Side-chain swaps in an antibody Fv modelled against a Fic-like C-terminal domain protein

The target was Filamentation induced by cAMP protein Fic-like C-terminal domain-containing protein.

Target sequence: MKKKEVTPKVKRLLSVITGDHSRNELQQILSLKDADHFRKTYLLPAIKTGCLEMTRPDKPKSRLQKYRLTVEG

Starting Fv, numbered sequentially along each chain: VH: EVQLVESGGGLVQPGGSLRLSCAASGFDFDDEIIHWVRQAPGKGLEWVASIFAVIDKTSYADSVKGRFTISADTSKNTAYLQMNSLRAEDTAVYYCARDTDYSSSPSDYEPFAYWGQGTLVTVSS VL: DIQMTQSPSSLSASVGDRVTITCRASQSIGNDLAWYQQKPGSAPSLLIYSASTLQSGVPSRFSGSRSGTDFTLTISSLQPEDFATYYCQQDLSTSSITFGQGTKVEIK

Predicted structure:
């Protein structure tokens, strides 16, 4: 699961994931108030590492979007 | 400000190739889906291809599968449409477009909120 | 494939008229429908998404509604700048995005 270029903030996000989580759930678990900051500094970088994936990659902004750890990440 | 600028259009013979570029500015290129949409003279809009650069996910209309390839260079904030085996029916203005901004309004749909000015491709002998 | 049948193909109207344009999907697409306006020589611009949500900066005389697979764009009081071609668009399938054939709104 771990990538060598994973930042401390990405590590923190990955550590709280126990299944499929919505964007709002993850932001709330990390106690982050700014949605843009959460997305740009935690969520998008985590996806770029390949350790986190979207359940609906065709509609990134979907209200039904969830995020989960990759199986072979 | 979000801007999309297409280039690379021109006159090409049937069977030829052409590469279109969509230069983007004013947003995080990785974080958005970029689309190509074409419009034949006097006709309606036709979706051609899409790319979500962060996961390298591509999609194509049936009419162009196997002939066109969409790609992105995130270091240049640029998407490309490589068009091979061109046919007369590929003659169109080609637009690049991007979906709407992230917003507080939930949606299962990501409409094309930003469009370039278009570049004309003419396939004719 | 999901077919989007748009009607009418053209209409003539006067400033101040109420205009309605209909788009029908060949199967259920939920609220996954957008409306675009295109003026000659210009790219399309987004008016409405999610069937009824008005894009930022779009005048409130534009509205959208859905009844089953029938979607309607309404201009409550047509203005001179509204003479254009209008397109609906669906994006239910990740492998298919389709537009209606367009409705040209002309000055009477």

All structures and binding outcomes described here came from computational prediction, and none was measured.

The first variant combined heavy D30T/F52Q. In the starting design, heavy Asp30 formed a salt bridge with target Lys48, and heavy Phe52 lay against target Met54 and Pro60. The pair was predicted to impair binding severely. No reliable pose emerged, so the new contacts could not be read. Losing either the charge pair or the aromatic cover over a nonpolar patch could have been responsible.

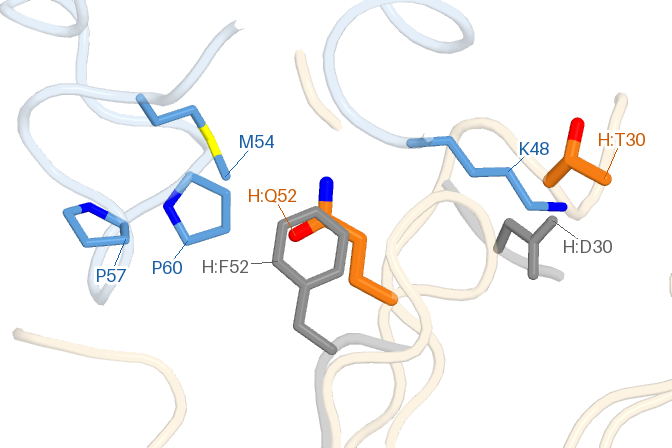
Heavy D30T/F52Q near target Lys48, Met54, Pro57 and Pro60, with old side chains in gray, new ones in orange and target residues in blue. The close-ups each come from a single predicted structure, whose polar contacts are dashed; the description keeps to bonds found in a majority of the models.

Heavy V54Q/S107Q replaced a valine nestled against target Leu44, Ile47 and Lys48, and a serine whose backbone hydrogen-bonded to that of target Arg63. This variant ranked far worse than the incumbent, still the starting design, and could not be placed with confidence. A polar amide may have suited the nonpolar helix face poorly, although the swap at 107 could also have contributed.

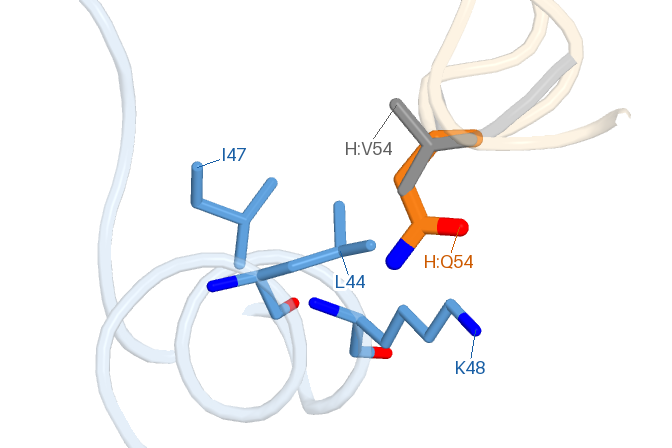
Heavy V54Q, laid onto the earlier design's pose, beside target Leu44, Ile47 and Lys48.

In heavy D28W/F52D, the outgoing residues were Asp28, which only grazed target Lys40, and Phe52, the partner of target Met54 and Pro60. A much weaker binder was expected, and its pose was uncertain. Burying a carboxylate against methionine and proline is costly, making F52D the likelier cause, though it was not tested alone.

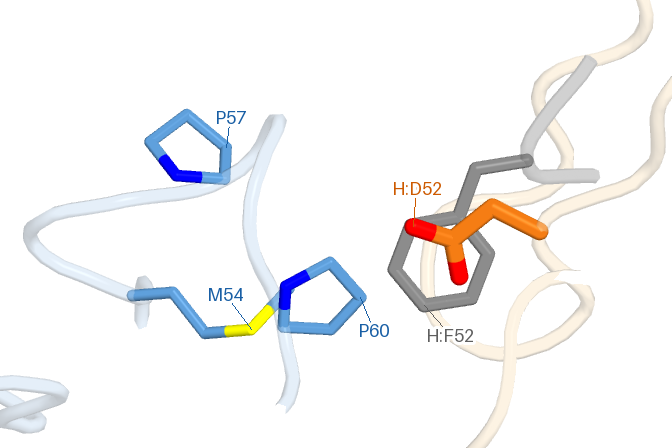
Heavy F52D with target Met54, Pro57 and Pro60.

Heavy D108E was next paired with light D32K. Heavy Asp108 had hydrogen-bonded to target Lys59, Ser62 and Arg63, also forming a salt bridge with the arginine, while light Asp32 had paired with Lys59. Predicted binding was essentially unchanged. Heavy Glu108 rested against target Arg63 and Leu64, and light Lys32 made no lasting contact. Light Asp91 gained a salt bridge to Lys59, which may have offset the losses. The swaps were not kept.

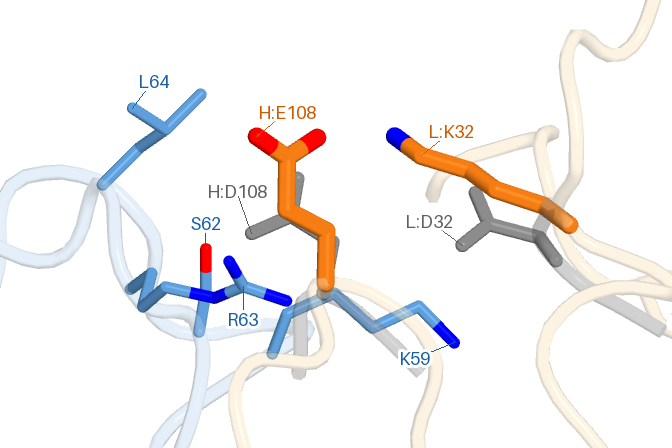
Heavy D108E and light D32K with target Lys59, Ser62, Arg63 and Leu64.

The same aspartates, with their salt bridges to target Arg63 and Lys59, became aromatic in heavy D108W with light D32Y. The model predicted a strongly destabilized complex and gave no dependable pose. Since both positions had just tolerated other side chains, bulk or the complete loss of acid at heavy 108 seemed a plausible explanation.

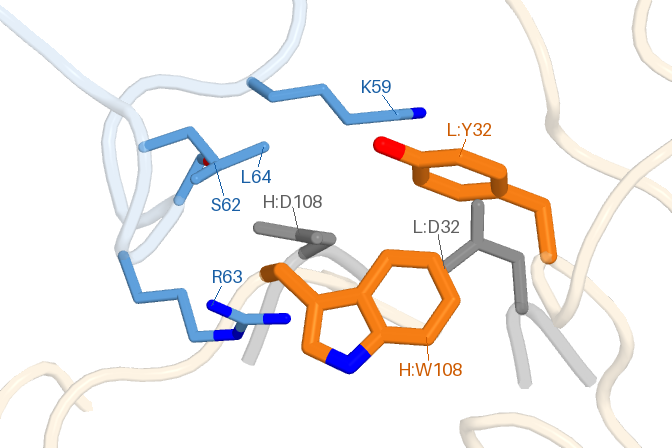
Heavy D108W and light D32Y with target Lys59, Ser62, Arg63 and Leu64.

Heavy I33W/F52T altered two residues that touched target Pro60, with Phe52 also reaching Met54. It ranked far below the incumbent, and its placement was unresolved. Tryptophan may have crowded the proline, or threonine may have left it exposed. Every replacement of Phe52 had now accompanied a large predicted loss, although always beside another swap.

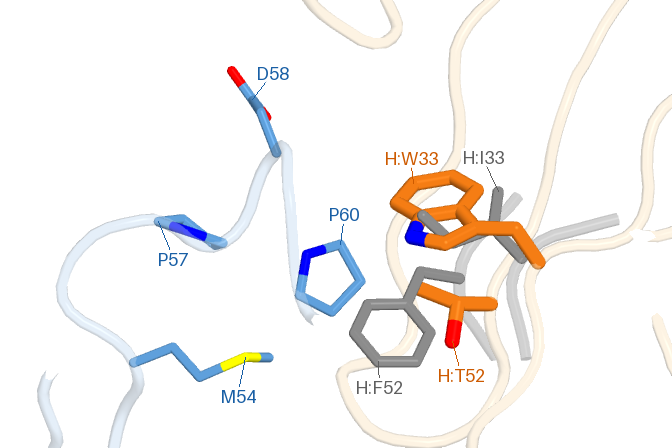
Heavy I33W/F52T with target Met54, Pro57, Asp58 and Pro60.

Heavy D108E/E110W changed the aspartate paired with target Arg63 and a glutamate that lay along target Lys59, Pro60 and Lys61, hydrogen-bonding to the Lys61 backbone. This combination was predicted to impair binding, and no trustworthy pose was found. D108E had been tolerated in another pairing, so suspicion fell on the tryptophan, which cannot accept hydrogen bonds as a carboxylate does.

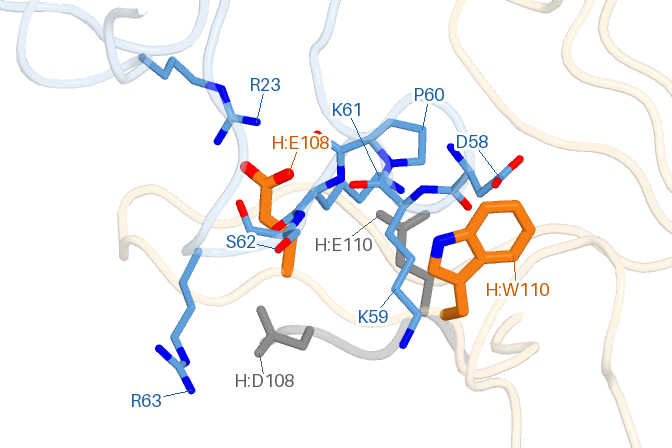
Heavy D108E/E110W, laid onto the earlier design's pose, with target Arg23 and the stretch from Asp58 to Arg63.

Heavy V54L/E110T enlarged the valine facing target Leu44, Ile47 and Lys48 and shortened the glutamate beside target Lys59 to Lys61. The variant ranked about level with the incumbent and was not adopted. Heavy Leu54 kept the helix contacts, but Thr110 had no consistent partner. Heavy Pro106 also left target Arg63, and light Thr94 lost its hydrogen bond to target Asp58. The leucine may have compensated, but the contacts did not show how.

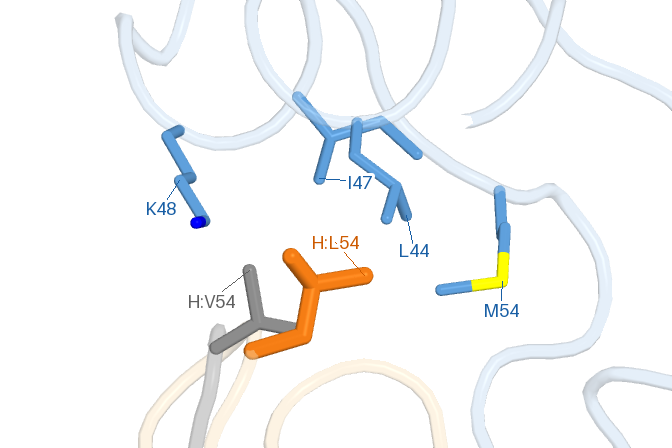
Heavy V54L with target Leu44, Ile47, Lys48 and Met54.

In heavy V54L/Y102W, the same swap at the helix face was combined with replacement of a tyrosine that lay against target Arg39 and Lys61. The result was expected to be a stronger binder and became the incumbent. Heavy Leu54 touched target Ile47 and Lys48, while Trp102 retained the tyrosine's partners and added Arg23 and Pro60. Heavy Ser107 gained a backbone hydrogen bond to target Ser62, and light Asp91 a salt bridge to Lys59. A broad indole suits the long side chains of arginine and lysine, so Trp102 probably helped, although neither swap was isolated.

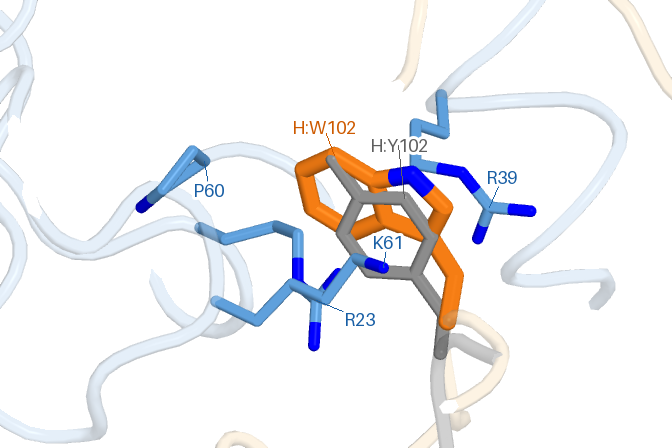
Heavy Y102W with target Arg23, Arg39, Pro60 and Lys61.

Heavy I33T with light T94S trimmed the isoleucine on target Pro60 and the threonine that touched and hydrogen-bonded to target Asp58. Predicted binding hardly moved, and the incumbent stayed. Heavy Thr33 only brushed the proline, whereas light Ser94 preserved both interactions with Asp58. Close packing from heavy 33 thus appeared dispensable.

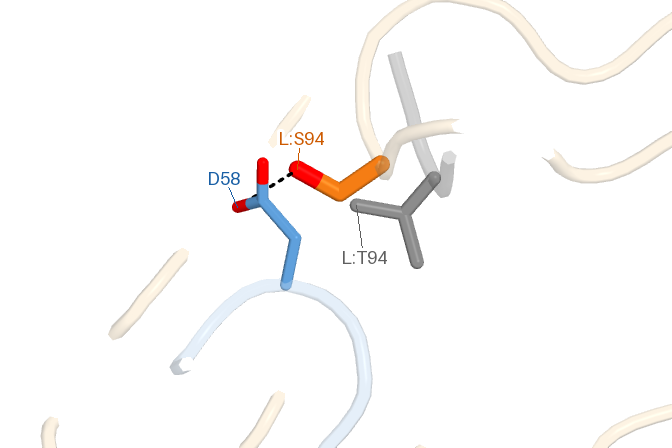
Light T94S beside target Asp58.

Heavy I33R/I55K put positive charges in place of isoleucines touching target Pro60 and Pro57, respectively. The swaps were predicted to destabilize the complex greatly. Both new side chains still reached their prolines, but the salt bridges from heavy Asp99 to target Lys61 and from light Asp91 to target Lys59 disappeared. Added positive charge near this lysine-rich loop probably disturbed its pairing with the binder's acids.

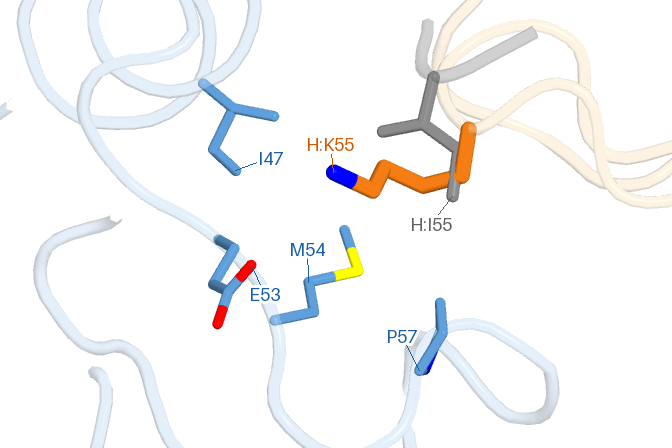
Heavy I55K with target Ile47, Glu53, Met54 and Pro57.

Heavy D31T/Y109K exchanged an aspartate lying against target Leu44 and a tyrosine with no persistent target contact. This variant ranked much worse. Heavy Thr31 still touched Leu44, but Lys109 sat close to the like-charged target Lys59. Heavy Asp28 and Glu32 lost their salt bridges to target Lys40 and Lys61, while new contacts included heavy Trp102 with target Arg23 and Met54. Removing an acid and adding a base probably both worked against so positive a surface.

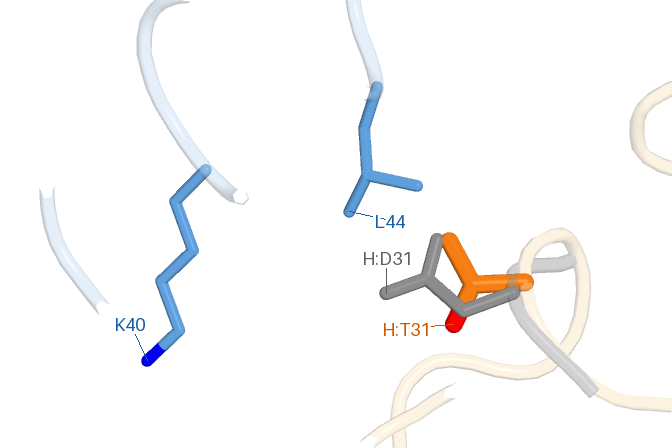
Heavy D31T with target Lys40 and Leu44.

Heavy D28S with light T94V removed a carboxylate that paired with target Lys40 in the incumbent and a hydroxyl bonded to target Asp58. The model predicted no appreciable change in binding, and neither swap was retained. Heavy Ser28 made no regular contact, and light Val94 touched Asp58 without a hydrogen bond. Both polar interactions seemed to contribute little, perhaps because water could replace them.

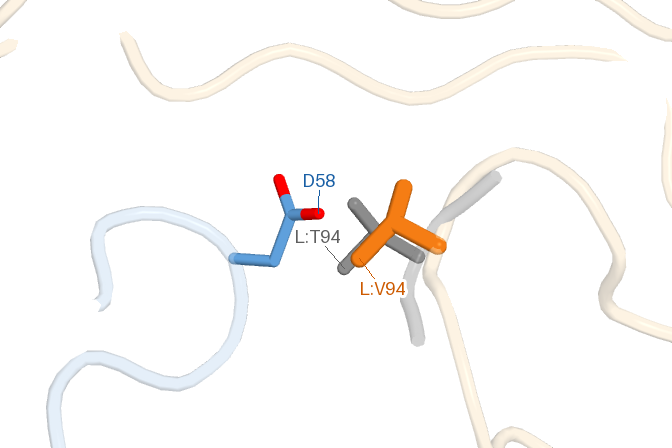
Light T94V beside target Asp58.

Heavy S103G/S107V changed two serines that bound through their backbones, Ser103 to target Arg23 and Ser107 to target Lys61, Ser62 and Arg63. The pair was predicted to improve binding and was carried forward as the new incumbent. Heavy Gly103 kept the Arg23 bond, and Val107 kept those to Lys61 and Arg63 while adding nonpolar contact with Lys61. The backbones of heavy Trp102 and Ser105 now also bonded to Arg23, and Glu110 met Pro60, though Asp108 lost its packing against Arg63. Glycine may have let the loop turn around Arg23 while valine favored an extended backbone, but their shares could not be separated.

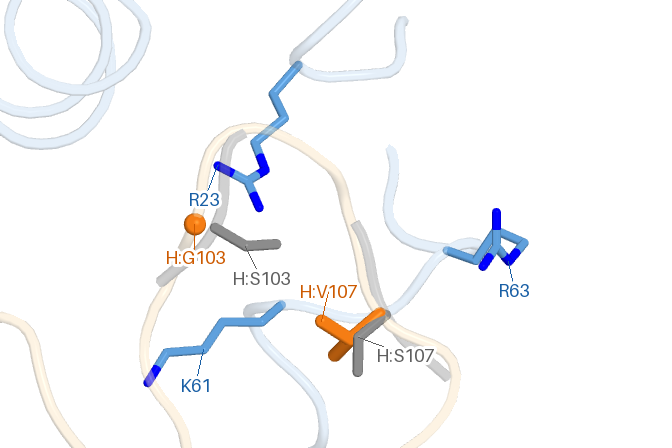
Heavy S103G/S107V with target Arg23, Lys61 and Arg63.

Heavy K57Y/E110T replaced the lysine paired with target Asp58 and the glutamate that ran along target Lys59 to Lys61, now bonding to the backbones of Lys61 and Ser62. A weaker binder was expected. Heavy Tyr57 lay against target Pro57 and Asp58, and Thr110 touched only Lys61. Heavy Asp31 lost its salt bridge to target Arg39, Leu54 left Leu44, and Trp102 lost its Arg23 bond. Because E110T had earlier appeared in a neutral variant, either K57Y mattered or the altered loop depended more on the glutamate.

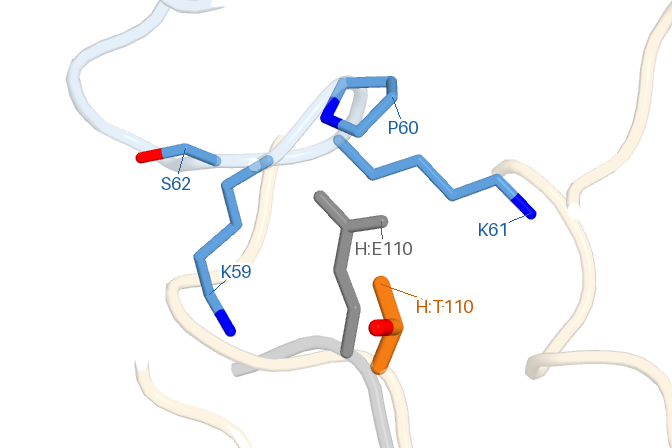
Heavy E110T with target Lys59, Pro60, Lys61 and Ser62.

Heavy G103S/E110D restored serine at the glycine bonded to target Arg23 and shortened the glutamate spanning target Lys59 to Ser62. It ranked worse than the incumbent. Heavy Ser103 held its backbone bond, but Asp110 only skimmed the target loop. Heavy Trp102 and Ser105 lost their bonds to Arg23, and Asp31 its bridge to Arg39, although light Asp32 regained Lys59. Charge alone seemed insufficient at 110, though the serine may also have hindered the turn.

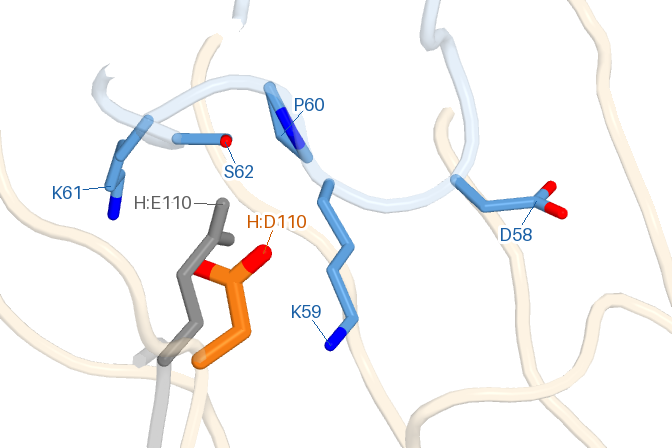
Heavy E110D with target Asp58 through Ser62.

Heavy E110T was then combined with light D32Y. The glutamate had bonded to the backbone of target Lys61 and Ser62, whereas the aspartate had no stable contact in this incumbent. Binding was predicted to be greatly impaired. Heavy Thr110 scarcely reached target Lys59, against which light Tyr32 now rested, and heavy Trp102 lost its Arg23 bond and Leu44 contact. Removing two acids near Lys59 may have been too much, and light D32Y had also featured in an earlier large loss.

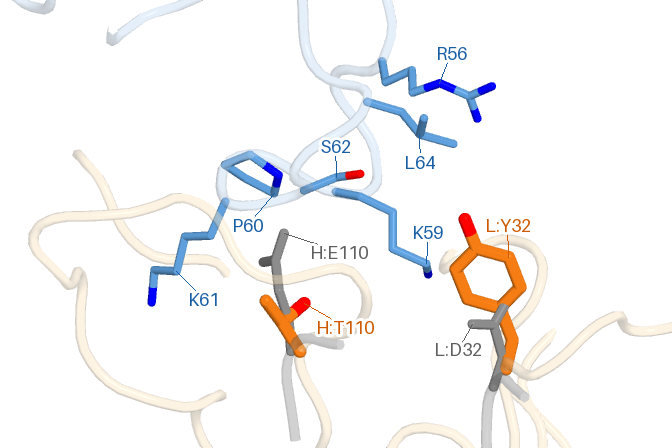
Heavy E110T and light D32Y with target Arg56, Lys59 through Ser62, and Leu64.

Heavy S104D/E110D placed aspartates at a serine loosely adjoining target Arg23, Asn24 and Ala35 and at the glutamate along target Lys59 to Ser62. These swaps were predicted to destabilize the complex. Heavy Asp104 touched Ala35 without forming a salt bridge, and Asp110 contacted only Lys59. Heavy Asp108 traded its salt bridge with target Arg63 for hydrogen bonds, Val107 lost its packing against Lys61, and Trp102 again lost its Arg23 bond. The recurring loss with E110D suggested that aspartate was too short to reach the target backbone.

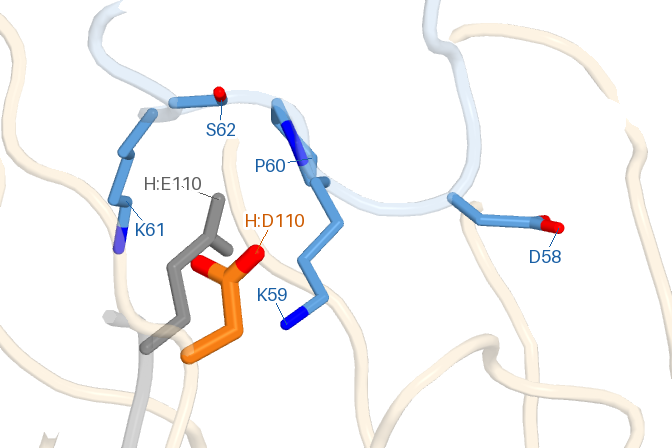
Heavy E110D alongside target Asp58, Lys59, Pro60, Lys61 and Ser62.

The best design overall carried heavy V54L/Y102W/S103G/S107V and an unchanged light chain. It ranked far better than the start, with moderate confidence in its predicted interface.

Final sequence: VH: EVQLVESGGGLVQPGGSLRLSCAASGFDFDDEIIHWVRQAPGKGLEWVASIFALIDKTSYADSVKGRFTISADTSKNTAYLQMNSLRAEDTAVYYCARDTDWGSSPVDYEPFAYWGQGTLVTVSS VL: DIQMTQSPSSLSASVGDRVTITCRASQSIGNDLAWYQQKPGSAPSLLIYSASTLQSGVPSRFSGSRSGTDFTLTISSLQPEDFATYYCQQDLSTSSITFGQGTKVEIK

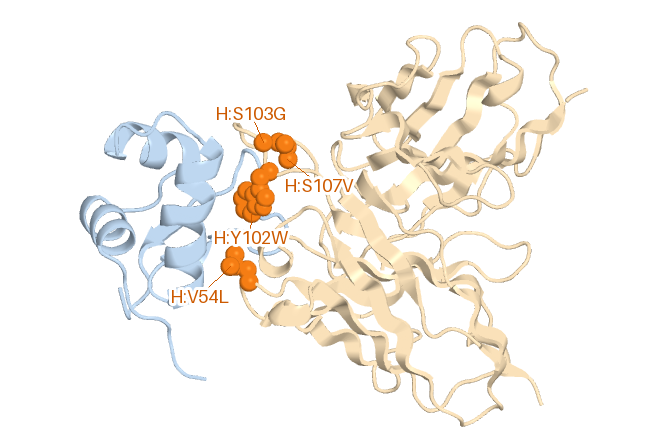
The whole final complex, with the target in pale blue, the binder in pale orange and side chains that differ from the start as orange spheres.

Taken together, the predictions favored an acidic binder that gripped the target's Lys59 to Arg63 loop, mainly through heavy CDR3. The preferred arrangement had tryptophan at heavy 102 among target Arg23, Arg39 and Lys61, glycine at 103 beside Arg23, and valine at 107 along the target backbone. An acid suited heavy 108, and full-length glutamate was the safest choice at 110. Nonpolar patches were best served by heavy Phe52 over target Met54 and Pro60, heavy Leu54 against Leu44, Ile47 and Lys48, and heavy Ile55 on Pro57. Heavy Asp31, Glu32 and Asp99 and light Asp91 complemented the surrounding positive charge, while heavy 28 and light 94 tolerated modest swaps.

The predictions disfavored polar replacements for heavy Phe52, added positive charge at heavy 33, 55 or 109, and large aromatics at heavy 108, heavy 110 or light 32. Because every variant carried two swaps, these preferences were firmer for the combinations tested than for any single residue.